The target was a type II toxin-antitoxin system RelE/ParE family toxin from Flavobacteriia, possibly a single domain of it: MKSFSIRVLKSAVADLDEAYEYYTDINPKLGERFIKIVNATINDLKKYPYYQIRYDSFRMKVINKFPYVIHYTLDEKKQIVFIYGIRNSYQNPKKYPKV

The starting nanobody, numbered sequentially along its chain, was: QVQLVESGGGLVQAGGSLRLSCAASGANVFIFTYTWFRQAPGKEREFVAAVRTIDGSTTYLPSVKGRFTISRDNAKNTVYLQMSSLKPEDTAVYYCGGRPGFSLRPNGARGYWGQGTQVTVSS

Modelled complex:
């Protein structure tokens, strides 16, 4: 079974920093739980990244139990998932990631 | 399960250099933080350095900053601690640690740990 490689863009790392700080300020264990579920979601994308295209060339994968969504693109020929953003589920679409 | 194996310790004269290695194996965890801790006899474990796999961000104990460099080869799942300008007070057992996480300030009670490698710096 083939598996995709993951490339996380700087914008998505910044999004993770922001979300992690937000949850950690509430409760350190909540920040840890958030990252654990993000890890699990990324591992799922490595195995099956073929979710519906939602805008432009971007696909979206919800992060279970948190109001965040992974915004990514897929290069099937090179077997790469490009993670552009990790954004609040209710974010204004005008602020969504762009290629 | 992640397994961590340290190597590269030894005896070195003050002012000398050593490079420690930590080989990781086990479950593939994309967001992971590696740490080096050290423990001298009769002392509590002391945080030395950490590196975050996702972007390579690092943090250092102030007393080793500028002398020690932590780095990671993501392809090899190996973490290095390059130690230079070594002092007798750097003498300790050095432990490689790691956990799934984003924090560069790890709780020493959690995560995976190696068995340690002895570093002895003589005057």
């Amino acid at each position: 079974m083939k598996s995709f490689s993951i490339r996380v863009l700087k914008s998505a790392v910044a999004d993770l920093d922001e979300a992690y700080e937000y949850y950690t300020d509430i409760n350190p264990k909540l920040g840890e739980r958030f990252i654990k579920i993000v890890n699990a979601t990324i591992n799922d994308l490595k195995k099956y990244p073929y979710y519906q295209i939602r805008y432009d060339s971007f696909r979206m994968k919800v992060i279970n139990k948190f109001p965040y969504v992974i915004h990514y693109t897929l290069d099937e020929k090179k077997q790469i998932v490009f993670i552009y953003g990790i954004r609040n589920s209710y974010q204004n679409p005008k602020k969504y990631p762009k290629v | 399960q992640v397994q961590l194996v340290e190597s590269g310790g030894g005896l070195v004269q003050a002012g000398g250099s050593l490079r420690l290695s930590c080989a990781a194996s086990g479950a593939n965890v994309f967001i992971f933080t590696y740490t080096w801790f050290r423990q001298a006899p009769g002392k509590e474990r002391e945080f030395v350095a950490a590196v975050r796999t996702i972007d390579g961000s690092t943090t250092y104990l102030p007393s080793v900053k500028g002398r020690f460099t932590i780095s990671r080869d993501n392809a090899k799942n190996t973490v290095y601690l390059q130690m230079s300008s070594l002092k007798p007070e750097d003498t300790a057992v050095y432990y490689c640690g790691g956990r799934p996480g984003f924090s560069l300030r790890p709780n020493g009670a959690r995560g995976y740990w190696g068995q340690g490698t002895q570093v002895t710096v003589s005057s």

All structures and outcomes described here are computed predictions, unverified by measurement.

## Trial 1: N28R+S103G

Engineered into the starting design, N28R+S103G preserved predicted binding. In CDR1, Asn28 had grazed the target's Asn43 and Lys46, whereas arginine found no lasting partner. In CDR3, Ser103 had brushed the target's Tyr20, and glycine instead made a backbone hydrogen bond to the target's Asp17. The pose changed without a clear benefit, so the starting sequence remained the working design.

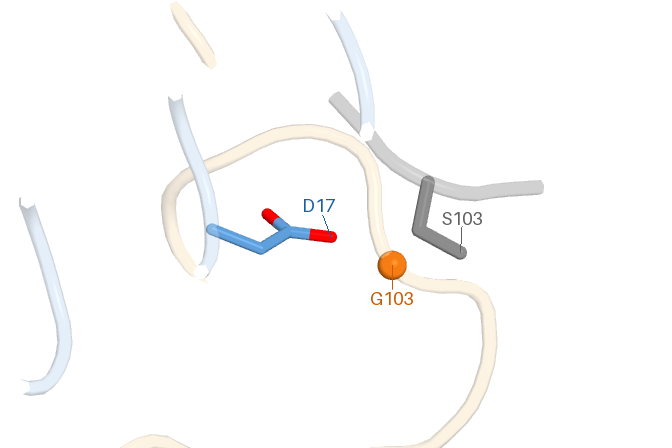
S103G near the target's Asp17, with the old binder overlaid on the new pose (old side chain gray, new orange, target residues blue). Only one of the repeated predictions is pictured each time, with dashes for its possible hydrogen bonds; the text follows the consensus of the predictions, so the two can differ.

## Trial 2: R52G+F102L

Predicted binding under R52G+F102L was impaired. Arg52 in CDR2 had formed a salt bridge with the target's Asp17, while Phe102 in CDR3 lay against the target's Leu16, Asp17, Tyr20 and Ile35. Glycine cannot make that bridge and leucine is smaller than phenylalanine, but the variant could not be placed reliably and either change might have mattered. Both were dropped.

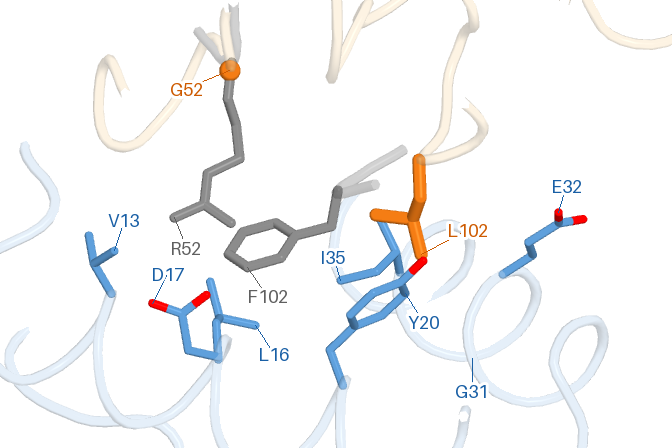
R52G+F102L on the earlier pose, with target residues including Leu16, Asp17, Tyr20 and Ile35.

## Trial 3: D55K+G101L

The D55K+G101L variant was predicted to bind worse. Asp55 in CDR2 had rested on the target's Val13, and Gly101 in CDR3 had just reached the target's Ile35. Reversed charge or added bulk may have interfered, though the pose was too uncertain to tell. Neither substitution was kept.

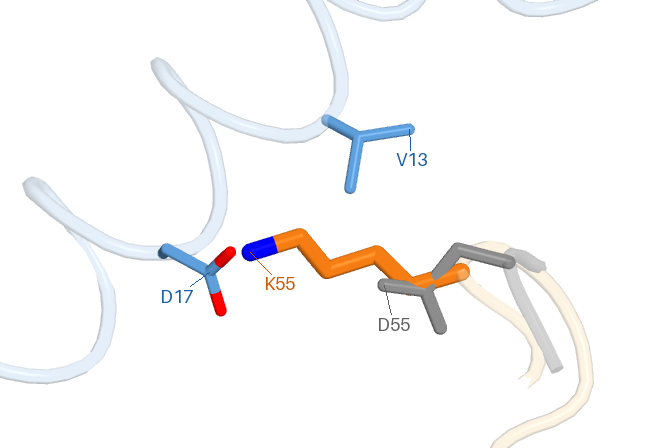
D55K on the earlier pose, beside the target's Val13 and Asp17.

## Trial 4: V29I+R110Y

In the working design, V29I+R110Y left predicted binding about the same. Val29's faint contact with the target's Asn39 disappeared, as did Arg110's salt bridge with the target's Glu32. Elsewhere, the binder's Asp55 left the target's Val13, while its Asn28 gained a backbone hydrogen bond to Asn39. The Arg110 bridge thus seemed dispensable, or at least replaceable. The working design stayed unchanged.

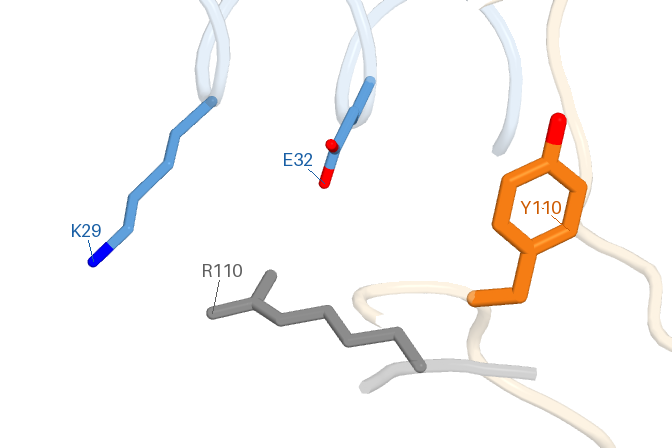
R110Y beside the target's Lys29 and Glu32.

## Trial 5: I31N

Binding under I31N was computed to weaken. Ile31 in CDR1 had nestled against the target's Ile35, Val38 and Asn39, with a backbone hydrogen bond to Asn39. No dependable pose emerged with asparagine, whose polar amide probably suited this largely hydrophobic patch poorly. Isoleucine was retained.

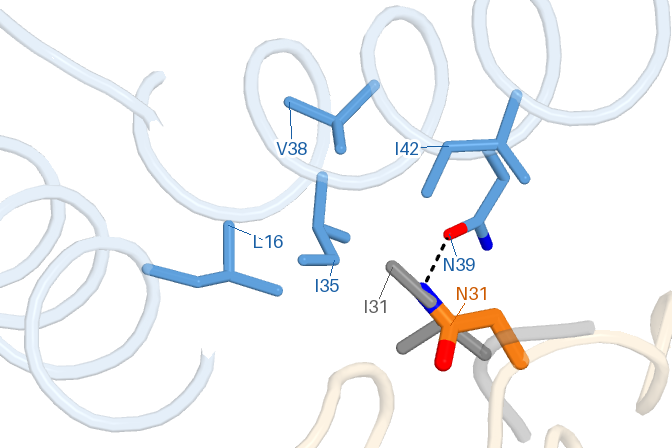
I31N among the target's Leu16, Ile35, Val38, Asn39 and Ile42.

## Trial 6: N28D+G101S

With N28D+G101S, the nanobody was expected to bind better. Asp28 turned a glancing contact into a salt bridge with the target's Lys46. Ser101 hydrogen-bonded to the target's Tyr20, where glycine had only skimmed the target's Ile35. Each small polar side chain found a complementary partner, so either or both could explain the gain. This became the working design.

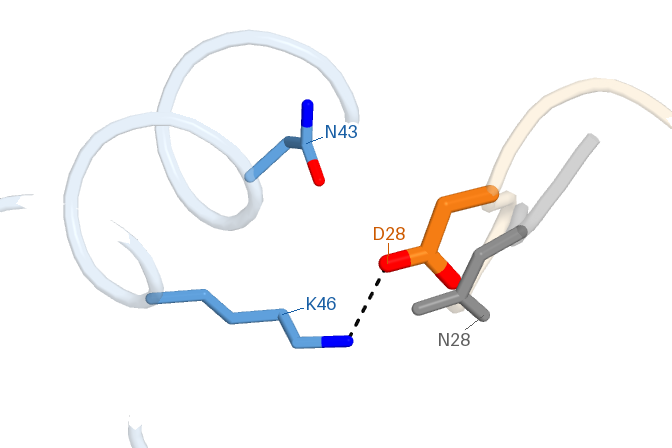
N28D beside the target's Asn43 and Lys46.

## Trial 7: P100L+S101V

Introducing P100L+S101V loosened predicted binding sharply. Pro100 in CDR3 had leaned on the target's Lys36, and Ser101 had bonded to the target's Tyr20. Valine lacks serine's hydroxyl, and leucine lacks the ring with which proline restrains a loop. Either loss could have contributed, but no trustworthy pose was found. The pair was discarded.

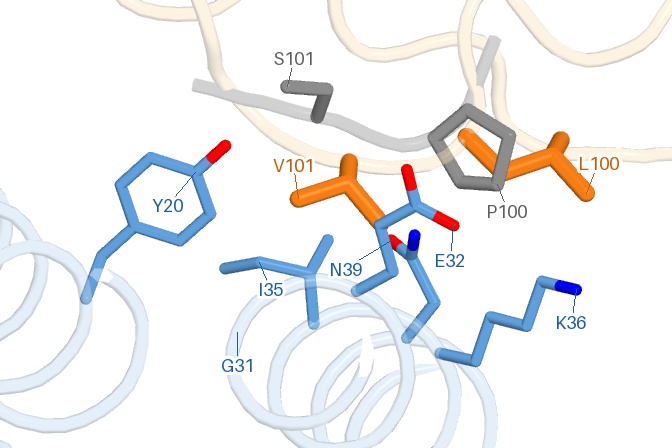
P100L+S101V on the earlier pose, with target residues including Tyr20, Ile35 and Lys36.

## Trial 8: I31V+R52L

Modelled binding under I31V+R52L was greatly impaired, and the pose was unresolved. In the working design, Ile31 touched the target's Leu16 as well as Ile35, Val38 and Asn39, a space the shorter valine may have underfilled. Leucine could not reproduce Arg52's salt bridge with the target's Asp17. These effects could not be separated, and neither substitution was kept.

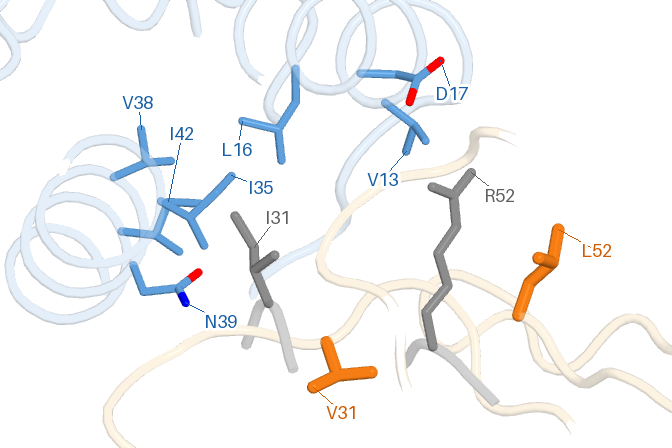
I31V+R52L with target residues including Leu16, Asp17, Ile35 and Val38.

## Trial 9: I31L+F102H

The I31L+F102H variant was predicted to bind about as well as the working design. Leu31 kept all of isoleucine's contacts, suggesting that an aliphatic side chain of the same size fitted. His102 kept phenylalanine's packing against the target's Leu16, Tyr20 and Ile35, and added a hydrogen bond to the target's Asp17. However, the binder's Ser101 lost its bond to Tyr20, perhaps cancelling that addition. The pair was not adopted.

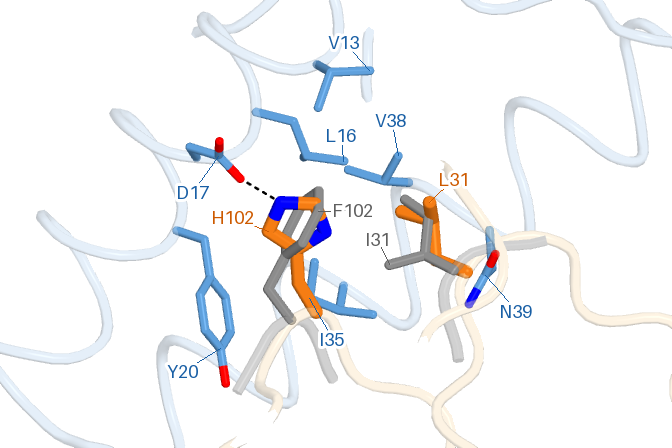
I31L+F102H with target residues including Leu16, Asp17, Tyr20, Ile35 and Asn39.

## Trial 10: P100I

Placed in the working design, P100I greatly weakened predicted binding. Proline had sat against the target's Lys36, and the isoleucine variant had no reliable pose. Together with trial 7, this suggested that a larger hydrophobic side chain could not replace proline's compact shape or its hold on the CDR3 backbone. Proline stayed.

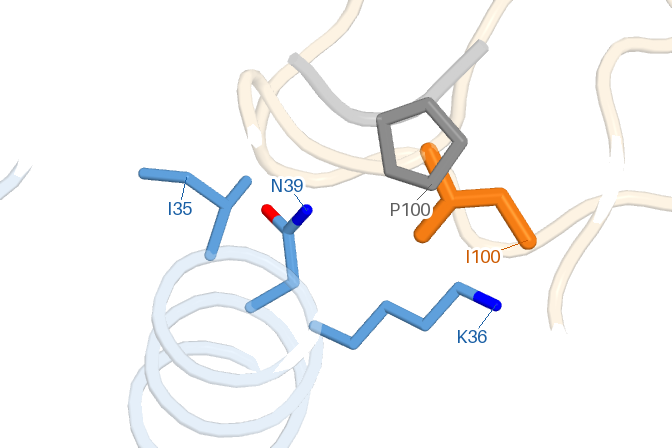
P100I on the earlier pose, beside the target's Ile35, Lys36 and Asn39.

## Trial 11: V29Y+I31K

Predicted binding under V29Y+I31K fell. Val29 had made only marginal contact with the target's Asn39, whereas Ile31 had occupied the patch around the target's Leu16, Ile35 and Val38. Putting lysine's charge there would plausibly be costly, although the bulky tyrosine may also have interfered. The pose was uncertain, and both were rejected.

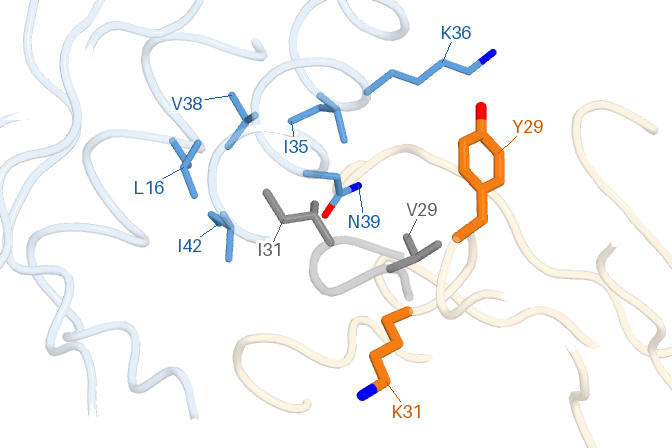
V29Y+I31K on the earlier pose, with target residues including Ile35, Val38 and Asn39.

## Trial 12: I31F+N107L

The I31F+N107L variant was expected to bind worse, and its placement was unreliable. Asn107 in CDR3 had no persistent target contact, so suspicion fell on the large aromatic ring replacing Ile31 against the target's Ile35 and Val38. An effect of Leu107 on loop shape remained possible. Neither was carried forward.

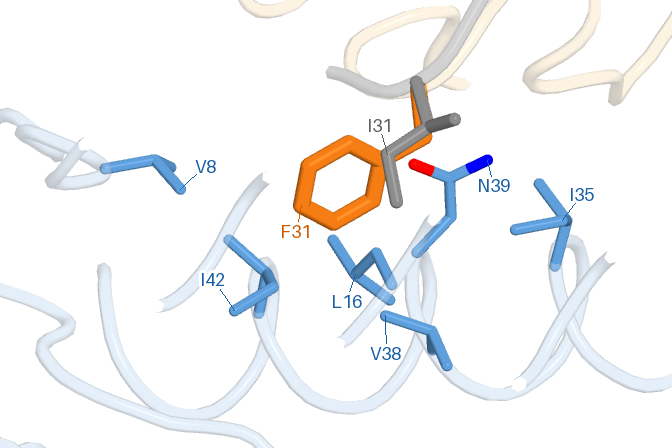
I31F with target residues including Leu16, Ile35, Val38 and Ile42.

## Trial 13: F102L

Engineered into the working design, F102L tightened predicted binding substantially. Leucine touched the same target residues as phenylalanine, Leu16, Tyr20 and Ile35, while the binder's Asp28 lost its salt bridge with the target's Lys46. These contacts did not explain the gain, though leucine may have fitted the surface more comfortably. The result also pointed to R52G as the likelier problem in trial 2, albeit in a different background. Leu102 joined the working design.

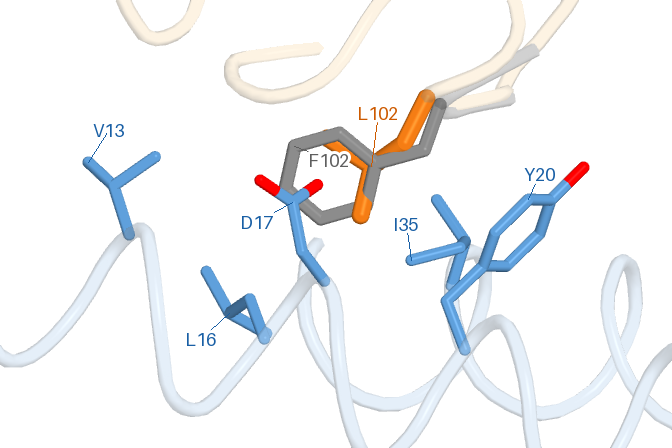
F102L among the target's Val13, Leu16, Asp17, Tyr20 and Ile35.

## Trial 14: V29K

Computed binding under V29K was impaired. The binder's Val29 had only grazed the target's Asn39, whereas lysine made a backbone hydrogen bond to it in a different pose. The contacts gave no clear cause for the decline, but an extra hydrogen bond evidently did not guarantee a better prediction. Valine was retained.

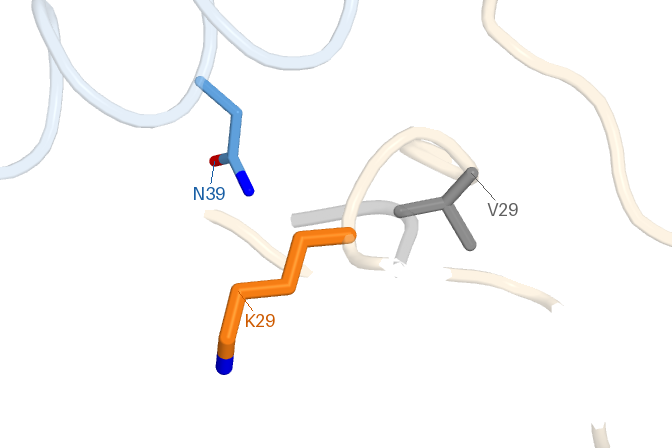
V29K beside the target's Asn39, with the old binder overlaid on the new pose.

## Trial 15: L102F+S103K

With L102F+S103K, the nanobody was predicted to bind far worse. Phe102 kept leucine's partners and also touched the target's Asp17. Lys103 lay along the target's Tyr20, which serine had only brushed, and formed a salt bridge with the target's Glu21. Meanwhile, the binder's Arg52 lost its bridge to Asp17. That loss and the reversal of trial 13 probably outweighed the new contacts, so the pair was dropped.

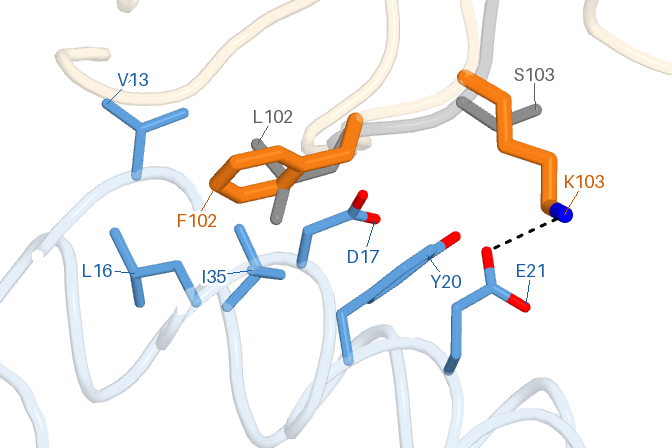
L102F+S103K with target residues including Leu16, Asp17, Tyr20 and Glu21.

## Trial 16: A109E+G111Y

Adding A109E+G111Y strengthened predicted binding. Neither CDR3 position had engaged the target consistently before. Glu109 now rested on the target's Pro28 and hydrogen-bonded to the backbone of the target's Lys29, despite the nearby like charge of the target's Glu32. Tyr111 made no stable contact. Glu109 offered the more direct explanation, but tyrosine could have helped by shaping the loop. Both entered the working design.

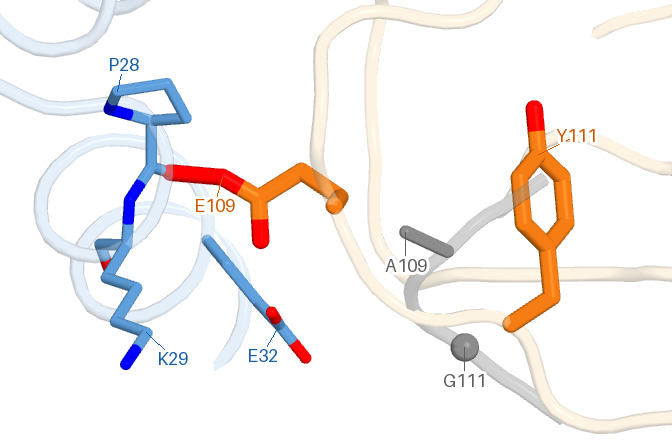
A109E+G111Y with the target's Pro28, Lys29 and Glu32, the old binder overlaid on the new pose.

## Trial 17: R52Q+I54R

Predicted binding under R52Q+I54R was severely impaired, with no credible pose. Glutamine removed the charge that Arg52 had paired with the target's Asp17, and arginine added one where Ile54 had covered the target's hydrophobic Val8 and Val13. Either mismatch could have been responsible, and both substitutions were discarded.

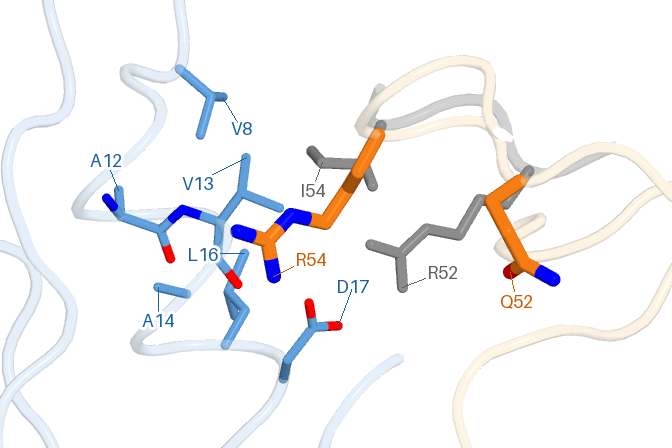
R52Q+I54R on the earlier pose, with target residues including Val8, Val13 and Asp17.

## What this target wants

The best design carried N28D+G101S+F102L+A109E+G111Y. It had a confidently modelled interface and was predicted to bind far better than the start: QVQLVESGGGLVQAGGSLRLSCAASGADVFIFTYTWFRQAPGKEREFVAAVRTIDGSTTYLPSVKGRFTISRDNAKNTVYLQMSSLKPEDTAVYYCGGRPSLSLRPNGERYYWGQGTQVTVSS

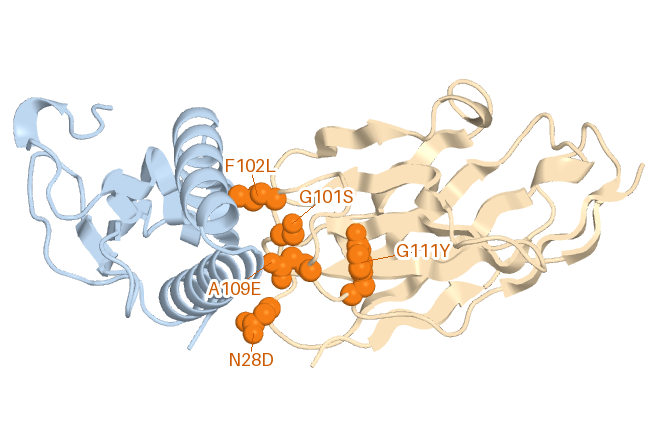
The final complex, with the target pale blue, the binder pale orange and side chains that differ from the start as orange spheres.

The predictions favored hydrophobic coverage of the target's helices and neighboring strand. The binder's Phe30, never varied, covered the target's Ile6, Val8 and Ile42, while Ile54 covered Val8 and Val13. Binder position 31 suited isoleucine, or apparently leucine, against the target's Leu16, Ile35 and Val38, with a backbone hydrogen bond to Asn39. In CDR3, leucine was strongly preferred over phenylalanine at 102, facing the target's Leu16, Tyr20 and Ile35. Proline was favored at 100, against the target's Glu32, Ile35 and Lys36.

Around this core, the models favored three polar links from binder to target: Arg52 to Asp17, Ser101 to Tyr20, and Glu109 to the Lys29 backbone. None was tested in isolation, although every variant replacing Arg52 fared worse. Salt bridges from binder positions 28 and 110 appeared less important.

The predictions argued against asparagine at binder position 31, isoleucine at 100 and lysine at 29. Paired substitutions also cautioned against smaller, charged or aromatic residues at 31, charge at 54, and hydrophobic branched side chains at 101. Overall, they favored a well-fitted core over simply adding contacts.